# Fitting a minibinder to an ABM domain-containing protein

The starting design is an 83-residue minibinder that finds no dependable position on its target, an ABM domain-containing protein from Actinomycetes. Every structure and binding outcome here comes from computed models of the complex, not from measurement.

Target sequence: MTVTSLLDLHFAADHLEDGPRALRDILADTRAFDGCLGVQVVADVTDPAHVIAVERWESLQHDDAYRAWRAGPGASGLGAYLAEPAVLTRFTDVVSL

Starting design: MIETYTRGSIDVTVTRFDDGSAKIVAVDRKTGRVRTIPFANEEKEPLEIEVKPHDKDSLKVIVTWKDLQYIITLDKIKVKRLN

Backbone model:
């Protein structure tokens, strides 16, 4: 069952240039992680500091394994570039729509 | 401490820091592709890193941390649980 994960990010004002660069490097590893089907980054049309990483995963188990890696030895340090903690929300496909 | 391994066009560099963290850099000299993976290891558990042959002429990095094993190549990061 495919999972869509939305990682909601607000870059701090003094990290508007190096924050997105750090995110690019982090997402390269995300895309290589087993079960990742792809990542698209979208930006808030009214706030360039606000972006969402739209991640697709083969299953909830694959997404869980990726989160565990980032919470453990694979921690990325992304939080240092953010004005507030990242928010992760996870969804599955709705077949009937 | 820095160790470098080469097989085919693939170079893998493993850097181990005094705080128990590590960094792995894999490069394909033929394509110029680079993968850099930091391991923060904030829990200070033993972080074991082995570099082994992968396929015909490449390398993989096996990182063992607690009961998990991460298998890293230029294309993929896989995880499995050890029993």
């Amino acid at each position: 069952m495919t999972v869509t994960s939305l990682l909601d990010l607000h870059f701090a004002a003094d990290h508007l240039e190096d924050g997105p660069r750090a995110l690019r490097d982090i997402l390269a590893d995300t895309r290589a992680f087993d079960g990742c089907l792809g990542v698209q980054v979208v930006a808030d049309v009214t706030d360039p500091a606000h972006v969402i990483a739209v991640e697709r995963w083969e299953s909830l188990q694959h997404d869980d394994a990726y989160r565990a890696w980032r919470a453990g030895p694979g921690a990325s340090g992304l939080g240092a570039y953010l004005a507030e903690p990242a928010v992760l929300t996870r969804f599955t496909d709705v077949v009937s729509l | 401490m820095i160790e470098t391994y080469t097989r085919g066009s693939i170079d893998v560099t493993v850097t181990r820091f005094d705080d128990g963290s590590a960094k792995i850099v894999a490069v394909d000299r033929k394509t110029g592709r680079v993968r850099t993976i930091p391991f923060a290891n904030e829990e200070k558990e033993p972080l074991e890193i082995e570099v082994k042959p992968h396929d015909k002429d490449s390398l993989k990095v096996i990182v063992t941390w607690k009961d998990l094993q991460y298998i890293i190549t230029l294309d993929k990061i896989k995880v499995k649980r050890l029993n």

All mutations are in the binder, and residues belong to the binder unless marked as the target's. Each variant is made from the best design so far and compared with it.

## Strands 4 and 8 and accompanying sites

Good or bad for binding: Thr36Lys and Pro38Tyr in strand 4, with Trp65Ser in strand 6?

Prediction: Bad. Neither design has a reliable placement, so contacts cannot explain the loss.

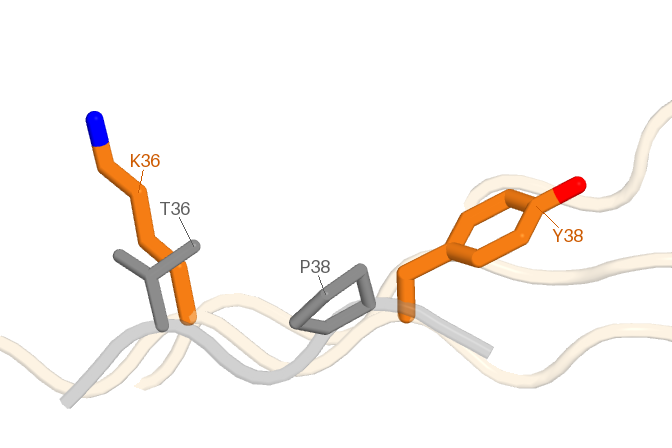
Pro38Tyr and Thr36Lys, with old side chains gray and new ones orange; target residues, blue in other close-ups, are too distant to appear. Here and below, any dashes link polar atoms that lie close in one sampled model; only those that persist from model to model count as bonds in the text.

Judge the variant with Arg35Asn and Pro38Ile in strand 4 and Lys76Arg in a loop: does predicted binding drop?

Prediction: Yes, it drops. Position 35 loses its positive charge and position 76 keeps one, but the binder remains unsettled and the cause is unknown.

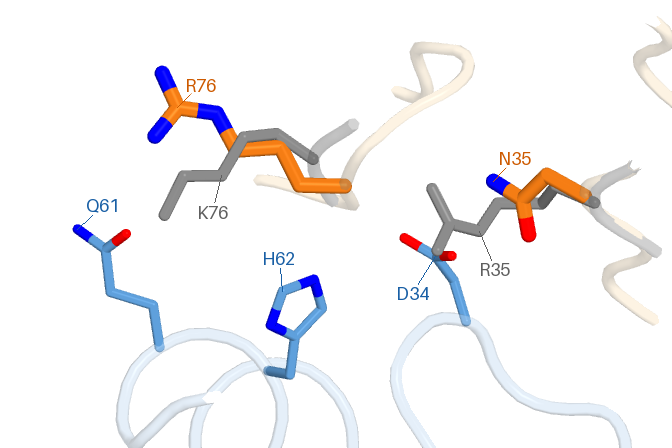
Arg35Asn and Lys76Arg near target Asp34, Gln61 and His62, with the old binder laid onto the new pose.

Is the loop mutation Asp75Gln, with Ile77Ser and Lys78Gly in strand 8, an upgrade over the starting design?

Prediction: No, it's a downgrade. Serine and glycine may weaken the strand, though there are no trustworthy contacts to consult.

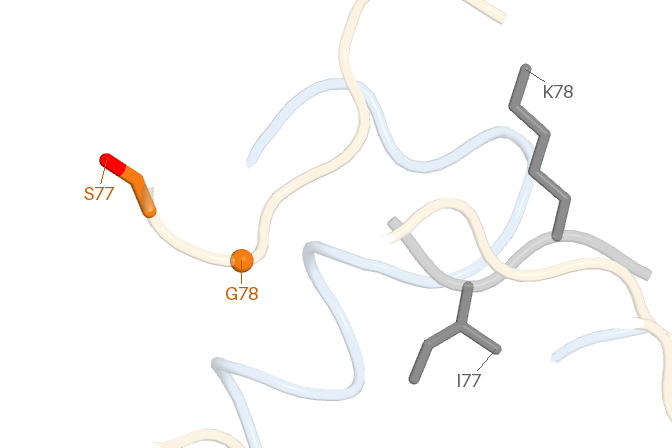
Ile77Ser and Lys78Gly, with the old binder laid onto the new pose and no target residue in range.

Good or bad for binding: Pro38Asp in strand 4 with Ile77Val in strand 8?

Prediction: Bad. Adding a charge and trimming a hydrophobic side chain leaves the docking uncertain, and neither mutation can be blamed alone.

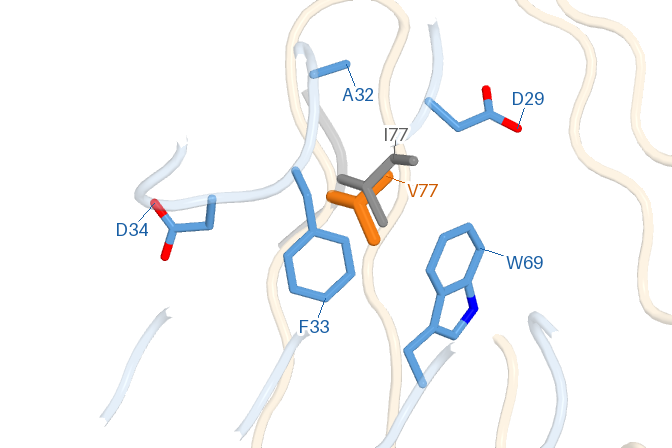
Ile77Val beside target Asp29, Ala32, Phe33, Asp34 and Trp69.

## The loops and strands 4, 6 and 7

Judge the Ala40Pro variant, altered in the loop after strand 4: does predicted binding drop?

Prediction: Yes, it drops. Proline restricts the backbone and removes its amide hydrogen, but without a settled complex that is only a possible reason.

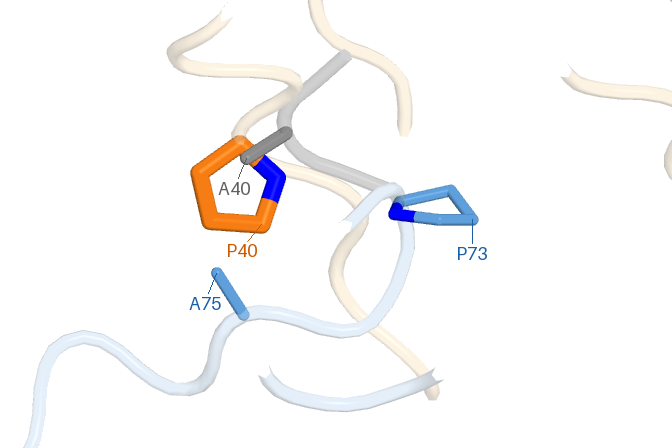
Ala40Pro near target Pro73 and Ala75.

Are Arg35Phe, Trp65Phe and Tyr70Pro, in strands 4, 6 and 7, together an upgrade for binding?

Prediction: No, they're a downgrade. Proline often disrupts strands and may do so here. The binder's position stays unresolved.

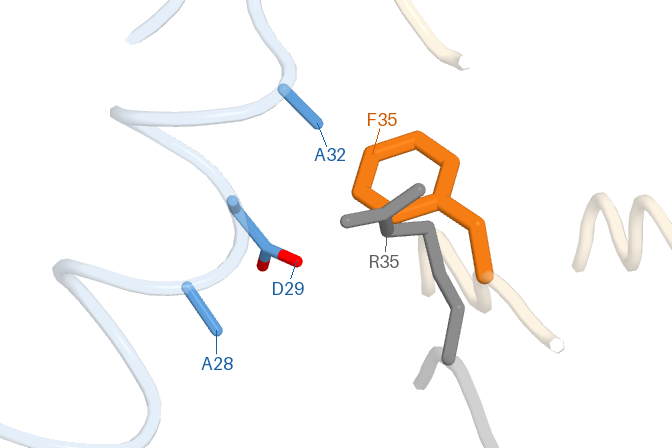
Arg35Phe near target Ala28, Asp29 and Ala32.

Good or bad for binding: the loop mutations Asn41Val and Lys76His, with Trp65Tyr in strand 6?

Prediction: Bad. No credible interface emerges to show why, and the starting design remains the best so far.

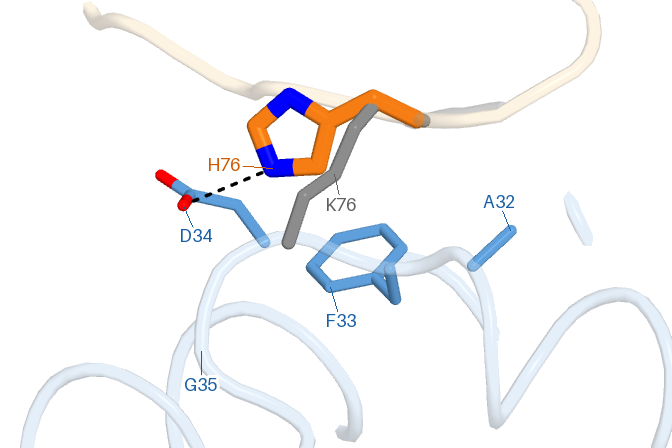
Lys76His beside target Ala32, Phe33, Asp34 and Gly35.

Judge the variant with Phe39Met in strand 4 and Leu68Tyr and Tyr70Phe in strand 7: does predicted binding drop?

Prediction: No, it climbs sharply, and all three mutations are kept. The binder now takes a definite position. Met39 rests against target Trp69 and Pro73, Tyr68 against target Ala68, and Phe70 among target Phe33, Trp69 and Pro73. Covering this largely nonpolar patch probably anchors the complex, although the three contributions cannot be separated here.

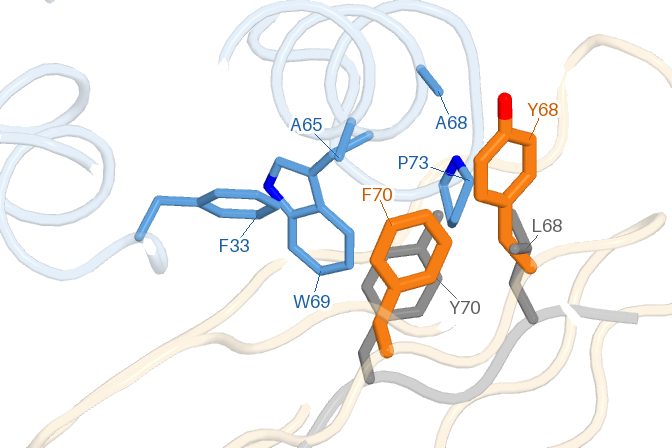
Tyr70Phe and Leu68Tyr with target Phe33, Ala65, Ala68, Trp69 and Pro73.

## Around target Phe33 and Pro73

In strand 4, Arg35 forms a salt bridge with target Asp29, and Met39 touches target Trp69 and Pro73. In strand 8, Val79 meets target Phe33 and Ala65. Are Arg35Leu, Met39Tyr and Val79Ile an upgrade over the best design so far?

Prediction: No, they're a downgrade, and are dropped. Leu35 still touches target Asp29 but cannot pair with its charge, Tyr39 trades target Trp69 for Gly72, and Ile79 keeps valine's partners. Ala40 also loses its backbone hydrogen bond to target Pro73. These losses apparently outweigh a new salt bridge from Arg33 to target Asp29 and new contacts from Ile37 and Val63 to target Pro73.

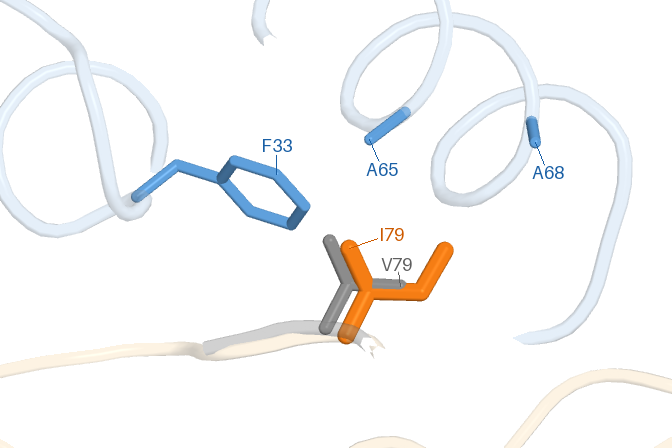
Val79Ile beside target Phe33, Ala65 and Ala68.

Loop residue Ala40 shares a backbone hydrogen bond with target Pro73, while Val79 lies against target Phe33 and Ala65. Good or bad for binding: Ala40Glu with Val79Tyr?

Prediction: Good, and both are carried forward. Glu40 only grazes target Gly72, without the hydrogen bond, but Tyr79 keeps valine's partners and also reaches target Asp34 and His62. Elsewhere Val63, Trp65 and Ile77 gain contacts with target Pro73, Ala71 and Trp69, respectively. The broad tyrosine ring plausibly fills space that valine left open, though Glu40 may also contribute.

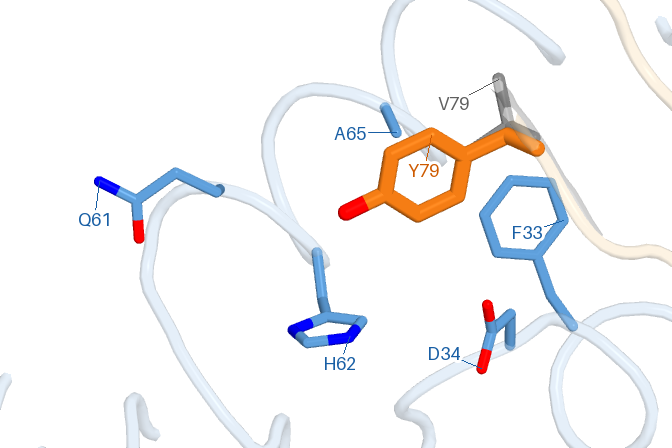
Val79Tyr among target Phe33, Asp34, Gln61, His62 and Ala65.

Phe70 in strand 7 nestles among target Phe33, Trp69 and Pro73. Is Phe70Tyr, which restores the original residue, an upgrade for binding?

Prediction: No, it's a downgrade, so Phe70 stays. Tyr70 still meets both aromatic rings and hydrogen-bonds to the backbone of target Ala65 and Trp69, but leaves target Pro73. Trp65 loses target Ala71, while Glu40 gains target Ala75. The new bonds probably fail to repay the cost of burying a hydroxyl and disturbing the fit.

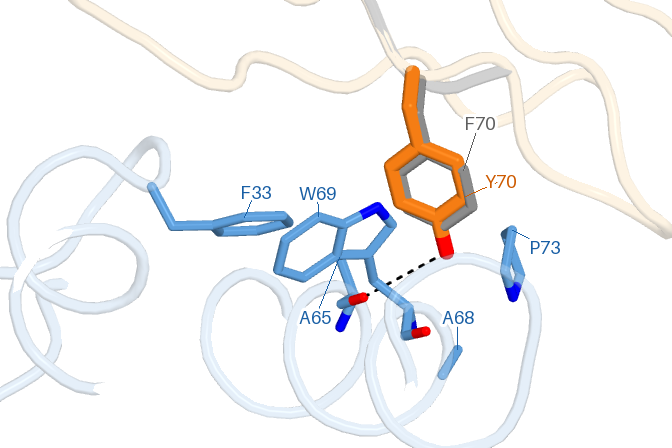
Phe70Tyr with target Phe33, Ala65, Ala68, Trp69 and Pro73.

## Loops at the rim

Loop residue Asp75 only brushes target Ala32. Good or bad for binding: Asp75Gly?

Prediction: Very bad, and Asp75 is retained. Gly75 has no lasting contact with the target, and the binder shifts. Glu40 and Ile71 gain backbone hydrogen bonds to target Pro73 and Asp34, and Val63 moves from target Pro73 to Trp69. Ile37 and Trp65 lose target Trp69 and Ala71, respectively. Aspartate may hold the loop in a shape that flexible glycine cannot maintain, which would make it important despite its faint contact.

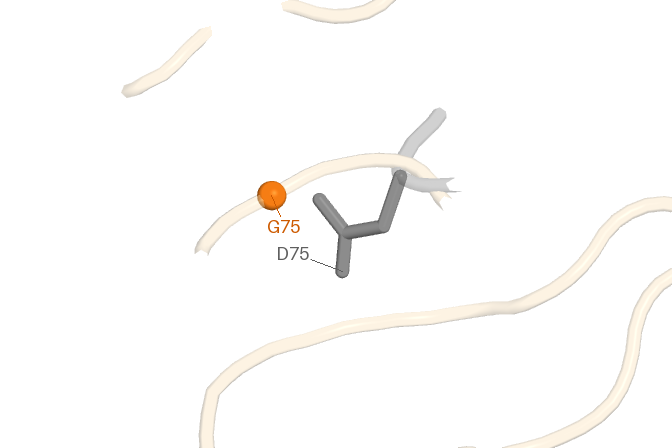
Asp75Gly, with no target residue near enough to be drawn.

In another loop, Leu47 lies just within reach of target Pro73. Judge the Leu47Trp variant: does predicted binding drop?

Prediction: No, it climbs, and this becomes the best design so far. Trp47 lies against target Gly72 and Pro73. As the only mutation it earns the credit, probably because its wide, flat ring spans the gap and suits the exposed glycine backbone and the proline ring.

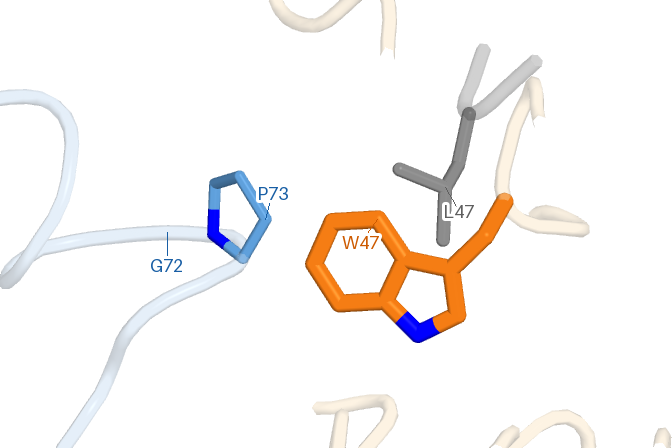
Leu47Trp beside target Gly72 and Pro73.

## Strands facing the target's helices

Trp65 in strand 6 covers target Ala68, Ala71, Gly72 and Pro73, and Tyr68 in strand 7 touches target Ala65 and Ala68. Is Trp65Ile with Tyr68Val an upgrade for binding?

Prediction: No, it's a steep downgrade, and both rings stay. The variant no longer docks reliably. Small target residues such as alanine and glycine probably need large partners to reach them, though either mutation could be the main cause.

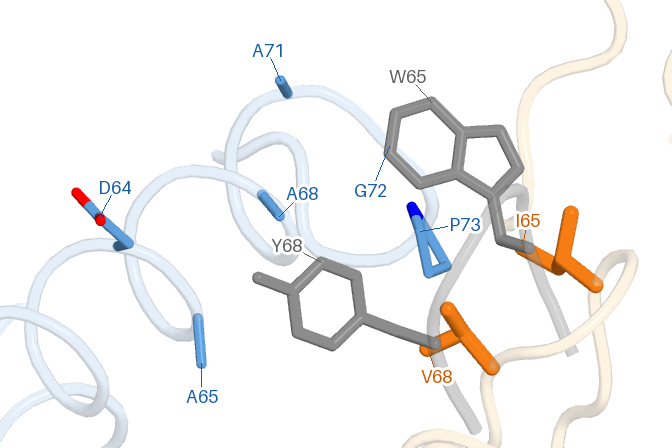
Trp65Ile and Tyr68Val with target Asp64, Ala65, Ala68, Ala71, Gly72 and Pro73.

Tyr79 in strand 8 contacts target Phe33, Asp34, His62 and Ala65. Good or bad for binding: Tyr79Asn?

Prediction: Very bad, so Tyr79 is kept. Asn79 reaches only target Ala65, and Trp47 comes away from target Gly72 and Pro73. A short polar side chain seems unable to replace the ring, which may also steady distant parts of the interface.

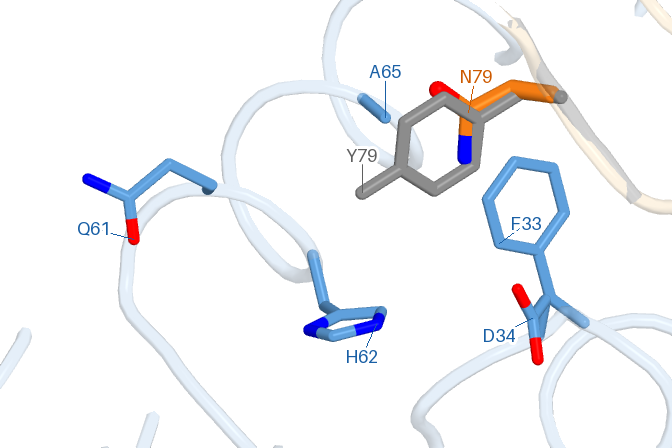
Tyr79Asn among target Phe33, Asp34, Gln61, His62 and Ala65.

Ile37 in strand 4 touches target Trp69, and loop residue Lys76 touches target Ala32. Ile77 in strand 8 meets target Asp29, Phe33 and Trp69, and shares backbone hydrogen bonds with target Ala32 and Asp34. Judge the variant with Ile37Pro, Lys76Val and Ile77Met: does predicted binding drop?

Prediction: Yes, it drops sharply, and the variant is discarded. The binder loses its defined placement. Proline may distort strand 4, and methionine may support the backbone pairing less well than isoleucine, but the effects cannot be told apart.

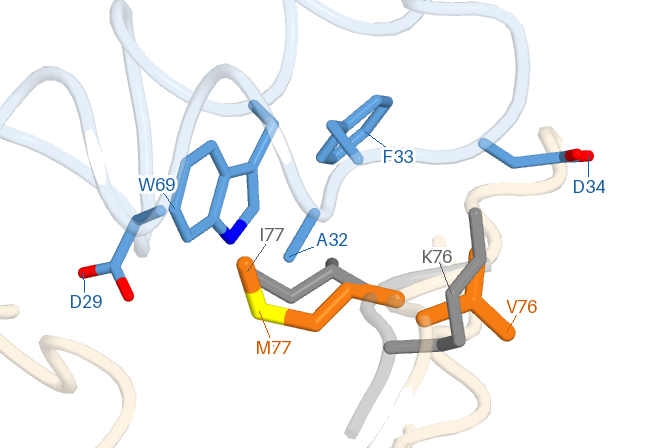
Ile77Met and Lys76Val near target Asp29, Ala32, Phe33, Asp34 and Trp69.

Phe70 in strand 7 now contacts target Phe33, Ala68, Trp69 and Pro73. Is Phe70Asp an upgrade over the best design so far?

Prediction: No, it's a severe downgrade, with no dependable docking left. The likely reason is that aspartate removes the ring and brings a charge to a nonpolar site, where shedding water is costly.

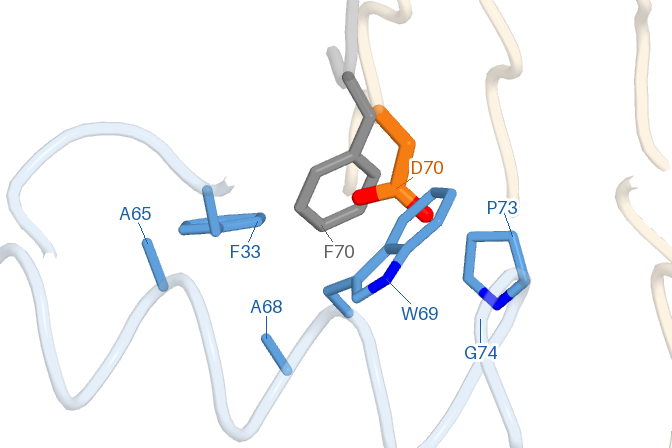
Phe70Asp laid onto the earlier design's pose, with target Phe33, Ala65, Ala68, Trp69, Pro73 and Gly74.

## The whole interface

The best design overall carries Phe39Met, Ala40Glu, Leu47Trp, Leu68Tyr, Tyr70Phe and Val79Tyr. It is predicted to bind far better than the starting design, through a confidently modelled interface.

Final design: MIETYTRGSIDVTVTRFDDGSAKIVAVDRKTGRVRTIPMENEEKEPWEIEVKPHDKDSLKVIVTWKDYQFIITLDKIKYKRLN

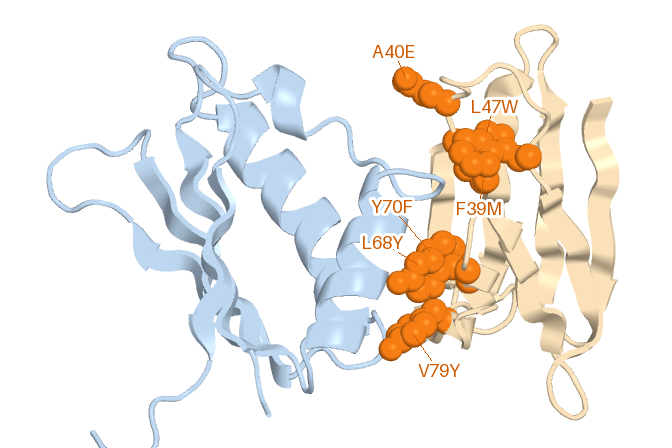
The final complex, with the target pale blue, the binder pale orange and side chains that differ from the start as orange spheres.

The predictions favor a binder that covers target Phe33, Trp69 and Pro73 with nonpolar side chains. At the center, position 70 does better with phenylalanine than with tyrosine or aspartate, and Ile37, Met39, Val63, Ile72 and Ile77 share the patch. Large aromatics are favored around it: Trp47 over target Gly72 and Pro73, Trp65 and Tyr68 along the target's alanine-rich helix, and Tyr79 reaching target Phe33 and His62. The modelled polar links are the salt bridge from Arg35 to target Asp29 and the backbone hydrogen bonds from Ile77 to target Ala32 and Asp34.

The predictions argue against a hydroxyl or negative charge at position 70, shrinking Tyr79 or the Trp65 and Tyr68 pair, and glycine at position 75. New prolines in the strands also look risky, although they appear only alongside other mutations.